# Mutating a minibinder against PqqD

The target is the bacterial pyrroloquinoline quinone biosynthesis peptide chaperone PqqD.

Target sequence: MPDTSATWRPRLASKARLRWDNVEKRHMLVFPEAALLLNETAAEILKLCDGERTVEEIVNTLAHQFVGTDRTLMAEEVMDLLTRIRTRGLLET

Starting binder: QKKKKKKKKRKLIKELIKELKELIKKLKEKGEEEGEEIKKMIYYLNIQLDYFEEADPDEYTIEELEEHLRNVRIIRANSGNNKSLRKFLDRFYQ

All structures and outcomes described here are computed predictions, not laboratory measurements.

## K40H/E54F

The first candidate replaces two charged binder residues. Lys40 rests against the target's Val23 and forms a salt bridge with its Glu24, while Glu54 pairs with target Arg17.

The modelled interface deteriorates, and the binder has no reliable placement. Giving up both charge pairs may be responsible.

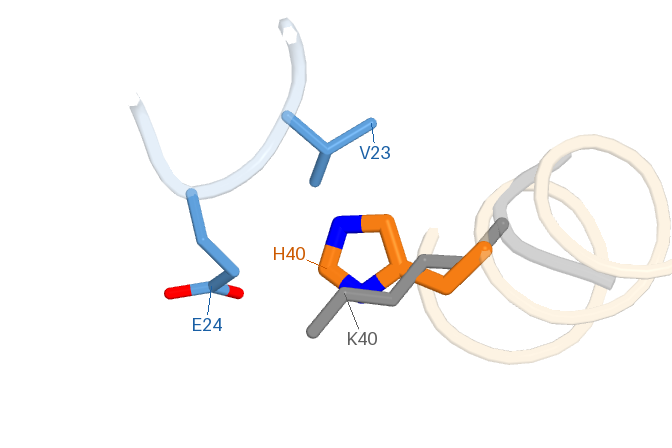
K40H near target Val23 and Glu24, with the old side chain gray, the new one orange and target residues blue. In every panel, a dashed line is a polar contact in that particular model; only those that persist from model to model count as bonds in the text.

## F52R/E64D/F92Y/Y93D

Binder Phe52 touches target Pro32, and Glu64 pairs with target Lys15. Near the binder's C-terminus, Phe92 lies against target Ala34 and Ala35, while Tyr93 hydrogen-bonds to target Asp21 and touches Glu24 and Leu37.

These mutations are expected to hurt. No clear binding mode emerges. An aspartate near the target's acidic Asp21 and Glu24 could be repelled, though any of the changes might contribute.

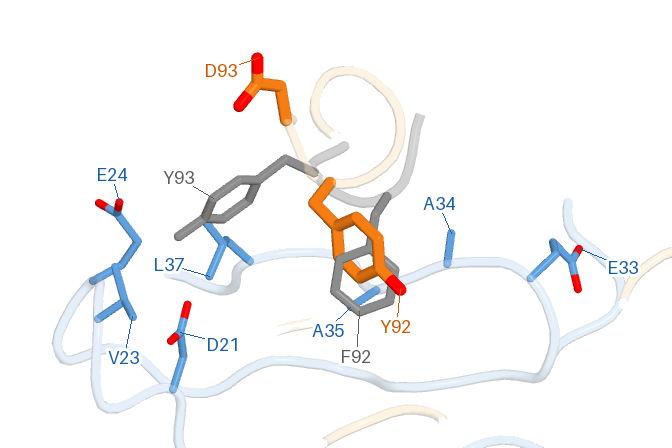
F92Y/Y93D overlaid on the parent's pose, near target Asp21, Glu24, Ala35 and Leu37.

## I47E/E59R/F92W/Y93D

Phe92 and Tyr93 change again, along with Ile47, which sits against target Met28 and Val30, and Glu59, which touches target Ser14 and pairs with Arg17.

The modelled interface deteriorates, leaving the binder's position uncertain. Plausible causes include putting a charge on a hydrophobic patch and facing target Arg17 with another arginine.

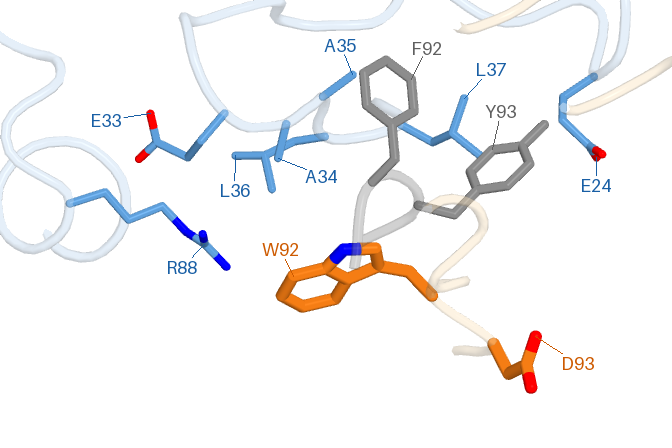
F92W/Y93D overlaid on the parent's pose, near target Glu24, Ala34, Ala35 and Leu37.

## K40R

Lys40, the second-helix partner of target Val23 and Glu24, becomes arginine.

This is expected to help, and the candidate becomes the parent sequence. Arg40 keeps the same partners, while binder Glu64 loses its salt bridge to target Lys15, so the contacts do not explain the gain.

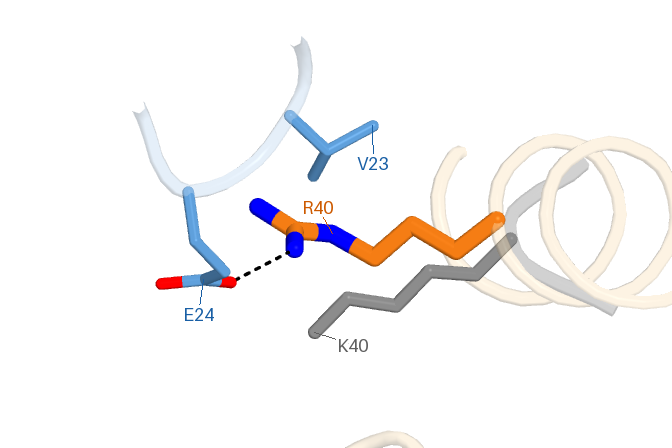
K40R beside target Val23 and Glu24.

## E29K/Q48A

Glu29, in the binder's first helix, makes no lasting contact with PqqD. Gln48, in the second, hydrogen-bonds to the backbone of target Pro32.

The modelled interface deteriorates sharply, with no dependable pose. Alanine cannot make that side-chain bond, which makes Q48A the likelier cause, although the mutations are not separated.

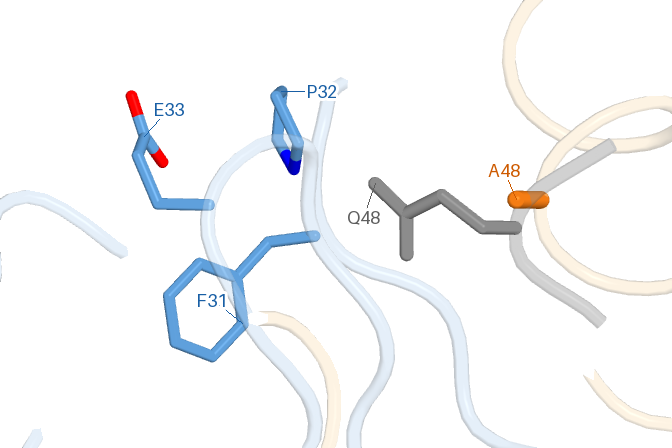
Q48A beside target Phe31, Pro32 and Glu33.

## Q48V

Here Gln48 changes alone, trading the amide that reaches target Pro32 for a short, branched hydrocarbon.

The swap is expected to hurt badly, and the binder cannot be placed with confidence. This parent sequence seems to depend on a polar link to that stretch of target backbone.

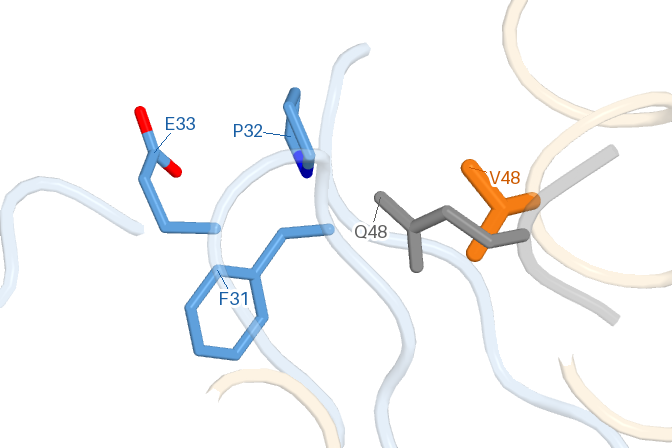
Q48V beside target Phe31, Pro32 and Glu33.

## E54A/F92L

Binder Glu54 holds target Arg17 through a salt bridge and a backbone hydrogen bond. Phe92 covers target Ala34 and Ala35.

The modelled interface is about as good as before, so the parent sequence stays. Ala54 retains the backbone bond, Leu92 bonds backbone to backbone with target Ala35, and Glu64 regains target Lys15. These contacts may offset what the smaller side chains give up.

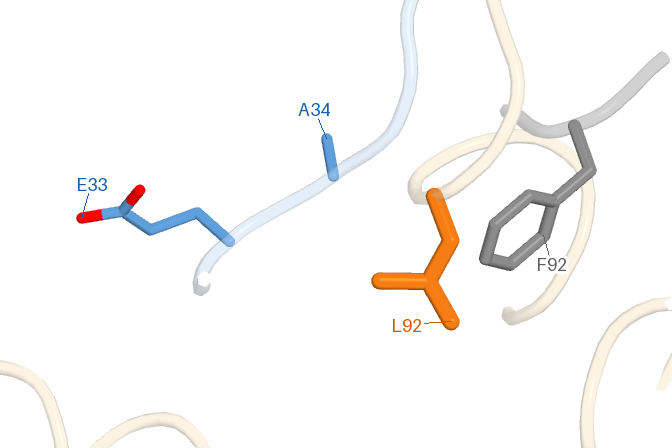
F92L near target Glu33 and Ala34, with the parent overlaid on the new pose.

## Y43H/Y44Q

Both of these second-helix tyrosines hydrogen-bond to target Asp21. Tyr43 also bonds to the backbone of target Asn22 and touches Val23.

The modelled interface improves, and both mutations are carried forward. His43 bonds to Asp21 and nestles against it and Val23, while Gln44 has no stable partner. Binder Glu54, Glu59 and Glu64 gain salt bridges to target Arg19, Arg17 and Lys15 respectively, though binder Asp50 loses its bridge to Arg19. Smaller side chains may let the helix settle differently.

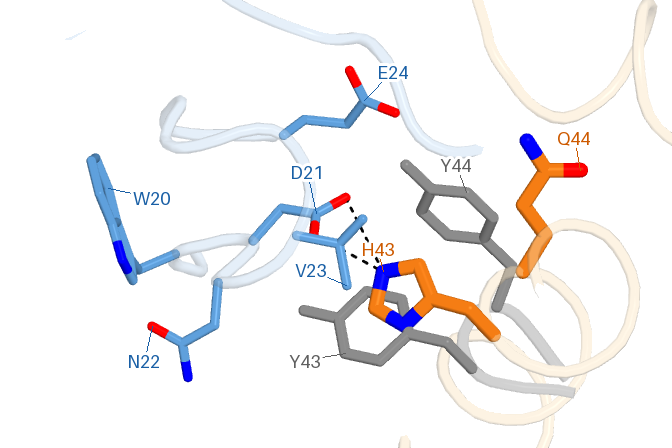
Y43H/Y44Q near target Asp21, Asn22 and Val23.

## E54Q

Glu54, now paired with target Arg17 and Arg19, becomes its neutral counterpart.

Little change is expected, and the parent sequence is retained. Both salt bridges vanish, but the backbone bond to Arg17 survives, suggesting that this charge is dispensable.

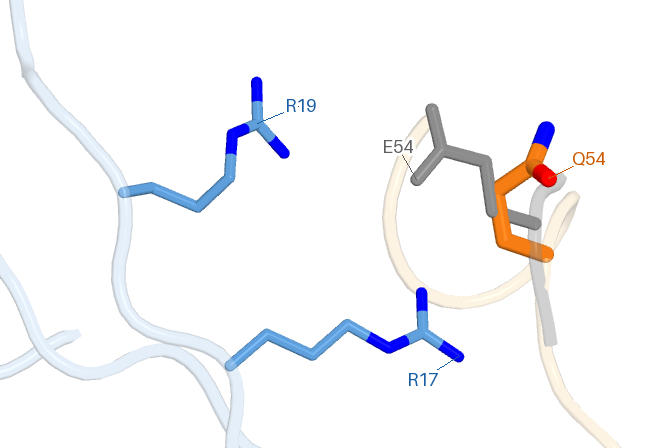
E54Q beside target Arg17 and Arg19.

## Q48V/E59D/F88W/Y93M

In the binder, Gln48 now only grazes target Pro32, Glu59 meets target Ser14 and Arg17, and Phe88 has no regular partner. Tyr93 bonds to target Asp21 and leans on Leu37.

Together, the mutations are expected to hurt greatly. No trustworthy pose results. Q48V is a suspect given its earlier showing, but the others cannot be cleared.

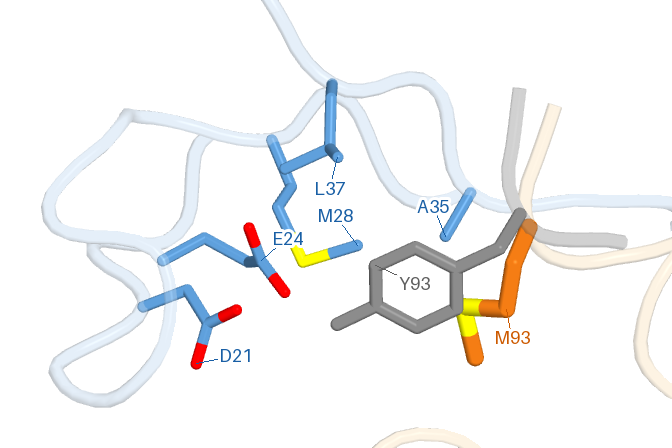
Y93M near target Asp21, Met28 and Leu37.

## E54D/A55P/E59D/Y93M

The same Glu59 and Tyr93 mutations now accompany changes to Glu54, the partner of target Arg17 and Arg19, and Ala55, a loop residue that skims Arg17.

The modelled interface deteriorates. Asp54 loses both salt bridges, Asp59 adds a hydrogen bond to target Ser14, and Met93 touches target Met28 and Leu37 without bonding to Asp21. Since E54Q sheds the same bridges harmlessly, the rigid proline or missing tyrosine may matter more.

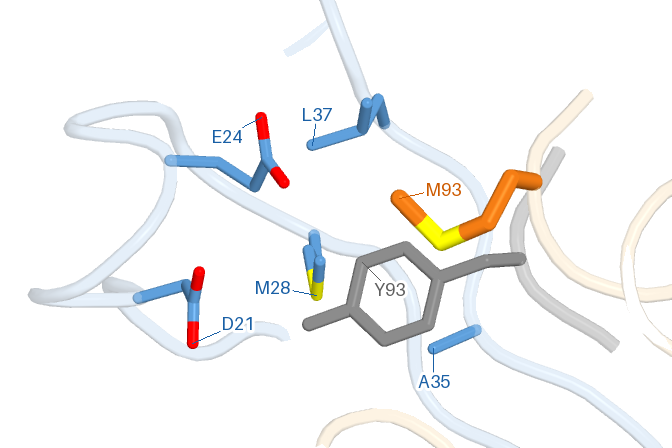
Y93M amid target Asp21, Met28, Ala35 and Leu37.

## F52Y

Binder Phe52, whose ring rests on target Pro32, gains a hydroxyl.

The mutation is expected to help and joins the parent sequence. Tyr52 only brushes target Pro32 and Glu33, but binder Asn71 now hydrogen-bonds to Glu33, and Glu59 to target Ser14. Other contacts, including Glu64's salt bridge, disappear. The benefit may come indirectly, from a shift in how the binder sits.

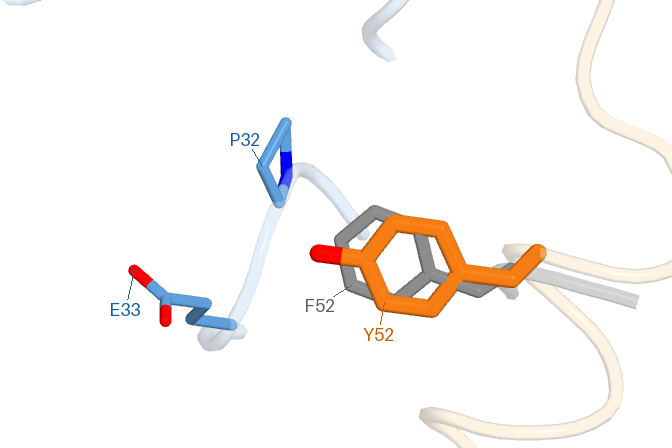
F52Y beside target Pro32 and Glu33.

## R40K

Arg40, paired with target Glu24, returns to lysine.

The modelled interface holds roughly level, and arginine stays. Lys40 makes no persistent contact, while binder Gln48 gains bonds to the backbone of target Phe31 and Glu33. The salt bridge appears unnecessary in this background.

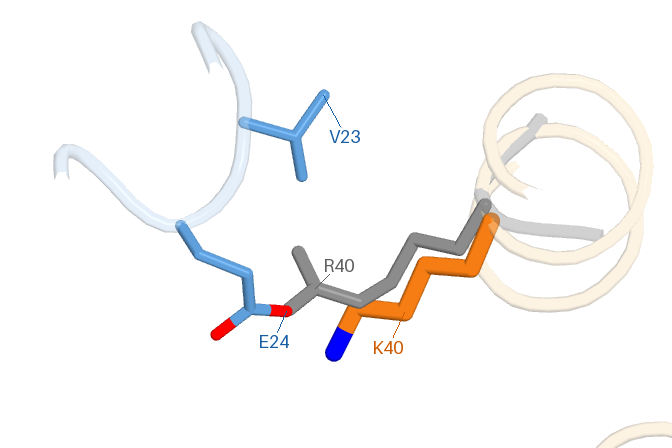
R40K near target Val23 and Glu24.

## K4L

Lys4 lies early in the binder's first helix, without a regular target contact.

Leucine is expected to make little difference and is not kept. It does not engage PqqD either, which probably explains the result.

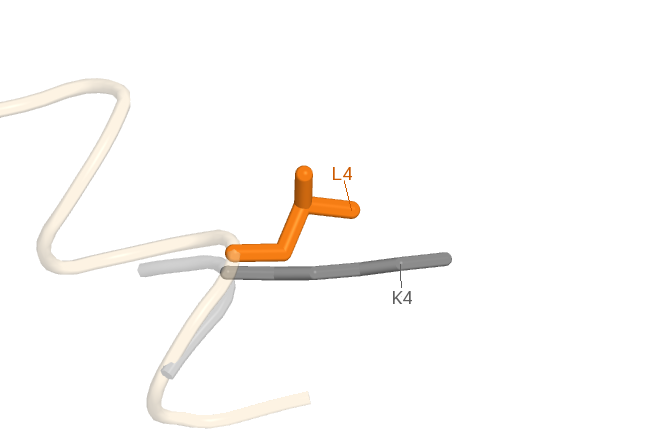
K4L, with no target residue close enough to show.

## H68L/N78F/L89R/Y93F

Binder His68 lies against target Pro32 and Glu33, while Asn78 and Leu89 lack steady partners. Tyr93 bonds to target Asp21 and touches Glu24, Ala35 and Leu37.

The modelled interface deteriorates severely. Leu68 keeps the histidine's contacts, and Phe78 and Arg89 gain none. Phe93 merely grazes target Ala34, and binder Asn71 lets go of Glu33. Lost packing at position 93 may contribute, as might a charge at 89 disturbing the binder's fold.

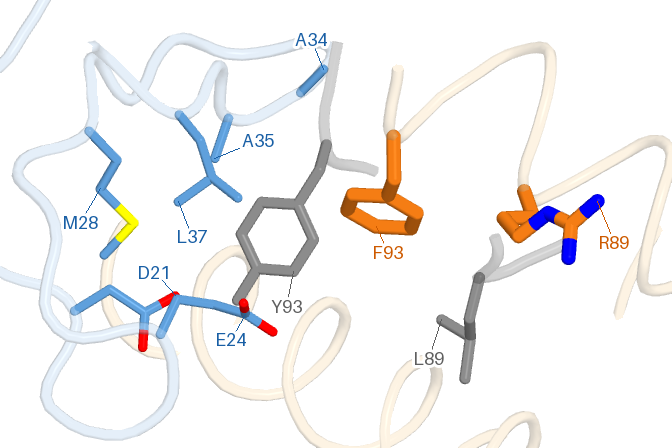
L89R/Y93F with target Asp21, Glu24, Ala34, Ala35 and Leu37.

## I47M

Ile47, seated on target Met28 and Val30, becomes the longer, unbranched methionine.

This is expected to hurt a great deal. Met47 keeps Met28 but loses Val30, and binder Tyr93 loses its bond to target Asp21. New bonds from Gln48 to the target backbone do not compensate. The patch seems to select for shape as well as hydrophobicity.

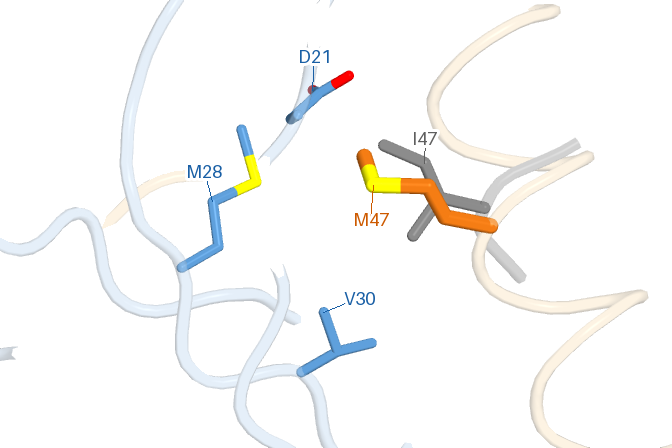
I47M near target Asp21, Met28 and Val30.

## Q48V/E59D/N71R/V72Y

Gln48 now just skims target Glu33, and Glu59 bonds to target Ser14. In the binder's third helix, Asn71 bonds to Glu33, while Val72 has no consistent target contact.

The modelled interface improves, making this the parent sequence. Asp59 keeps the Ser14 bond, Arg71 bonds to the backbone of target Pro32, and neither Val48 nor Tyr72 steadily contacts PqqD. Target Arg19 trades binder Glu54 for Asp50 and Ile47, and Tyr93 trades target Asp21 for Met28.

Arg71 may supply the backbone link that Gln48 once provided, making valine tolerable, but no candidate tests it alone.

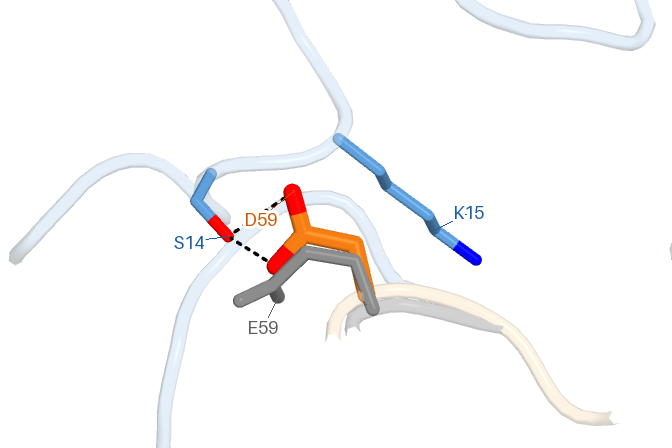
E59D beside target Ser14 and Lys15.

## L16I

Leu16, a first-helix residue with no sustained target contact, becomes its isomer.

The modelled interface is essentially unchanged, and leucine stays. The likely reason is that Ile16 also lies outside the interface.

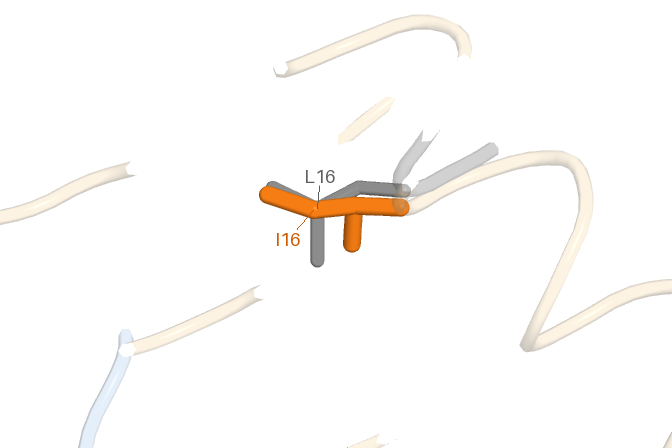
L16I, with no target residue within drawing range.

## K40R/Y43H/Y44Q/Q48V/F52Y/E59D/N71R/V72Y

The best design overall carries these mutations, and its confidently modelled interface improves greatly on the starting one.

Final binder: QKKKKKKKKRKLIKELIKELKELIKKLKEKGEEEGEEIKRMIHQLNIVLDYYEEADPDDYTIEELEEHLRRYRIIRANSGNNKSLRKFLDRFYQ

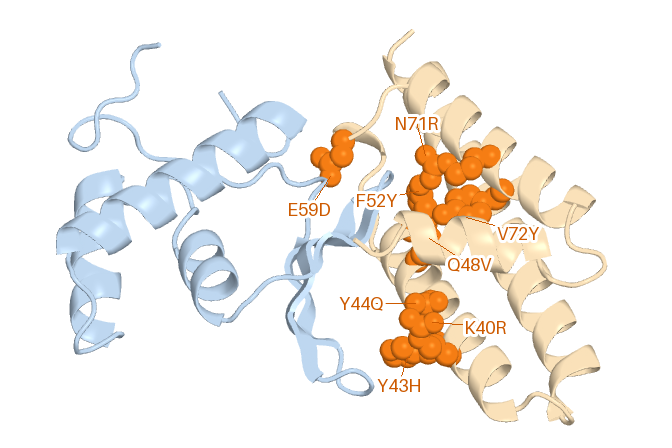
The final complex, with PqqD pale blue, the binder pale orange and mutated side chains as orange spheres.

## What PqqD wants from a binder

The predictions favor a hydrophobic center on the binder's second helix. Branched Ile47 fits target Met28 and Val30, where even methionine fares poorly. Tyr51, never mutated here, spreads across target Val30, Phe31 and Pro32 and bonds to the Lys15 backbone.

Around that center, they favor polar partners: His43 for target Asp21, acidic Asp50 for target Arg19, and aspartate or glutamate at 59 for target Ser14. Tyrosine is preferred over phenylalanine at 52. A hydrogen-bond donor near the target's Pro32 backbone, whether Gln48 or Arg71, also appears valuable. The salt bridges from binder positions 40 and 54 look more negotiable.

At the binder's C-terminus, Phe92 and Gln94 pair backbone to backbone with the target strand carrying Ala35 and Leu37, Gln94 bonds to target Arg88, and Tyr93 adds aromatic packing. Every candidate replacing Tyr93 fares worse, though always alongside other mutations.

The predictions therefore argue against reshaping Ile47, removing Gln48 without another donor nearby and, more tentatively, giving up Tyr93 or placing acids at 47 or 93.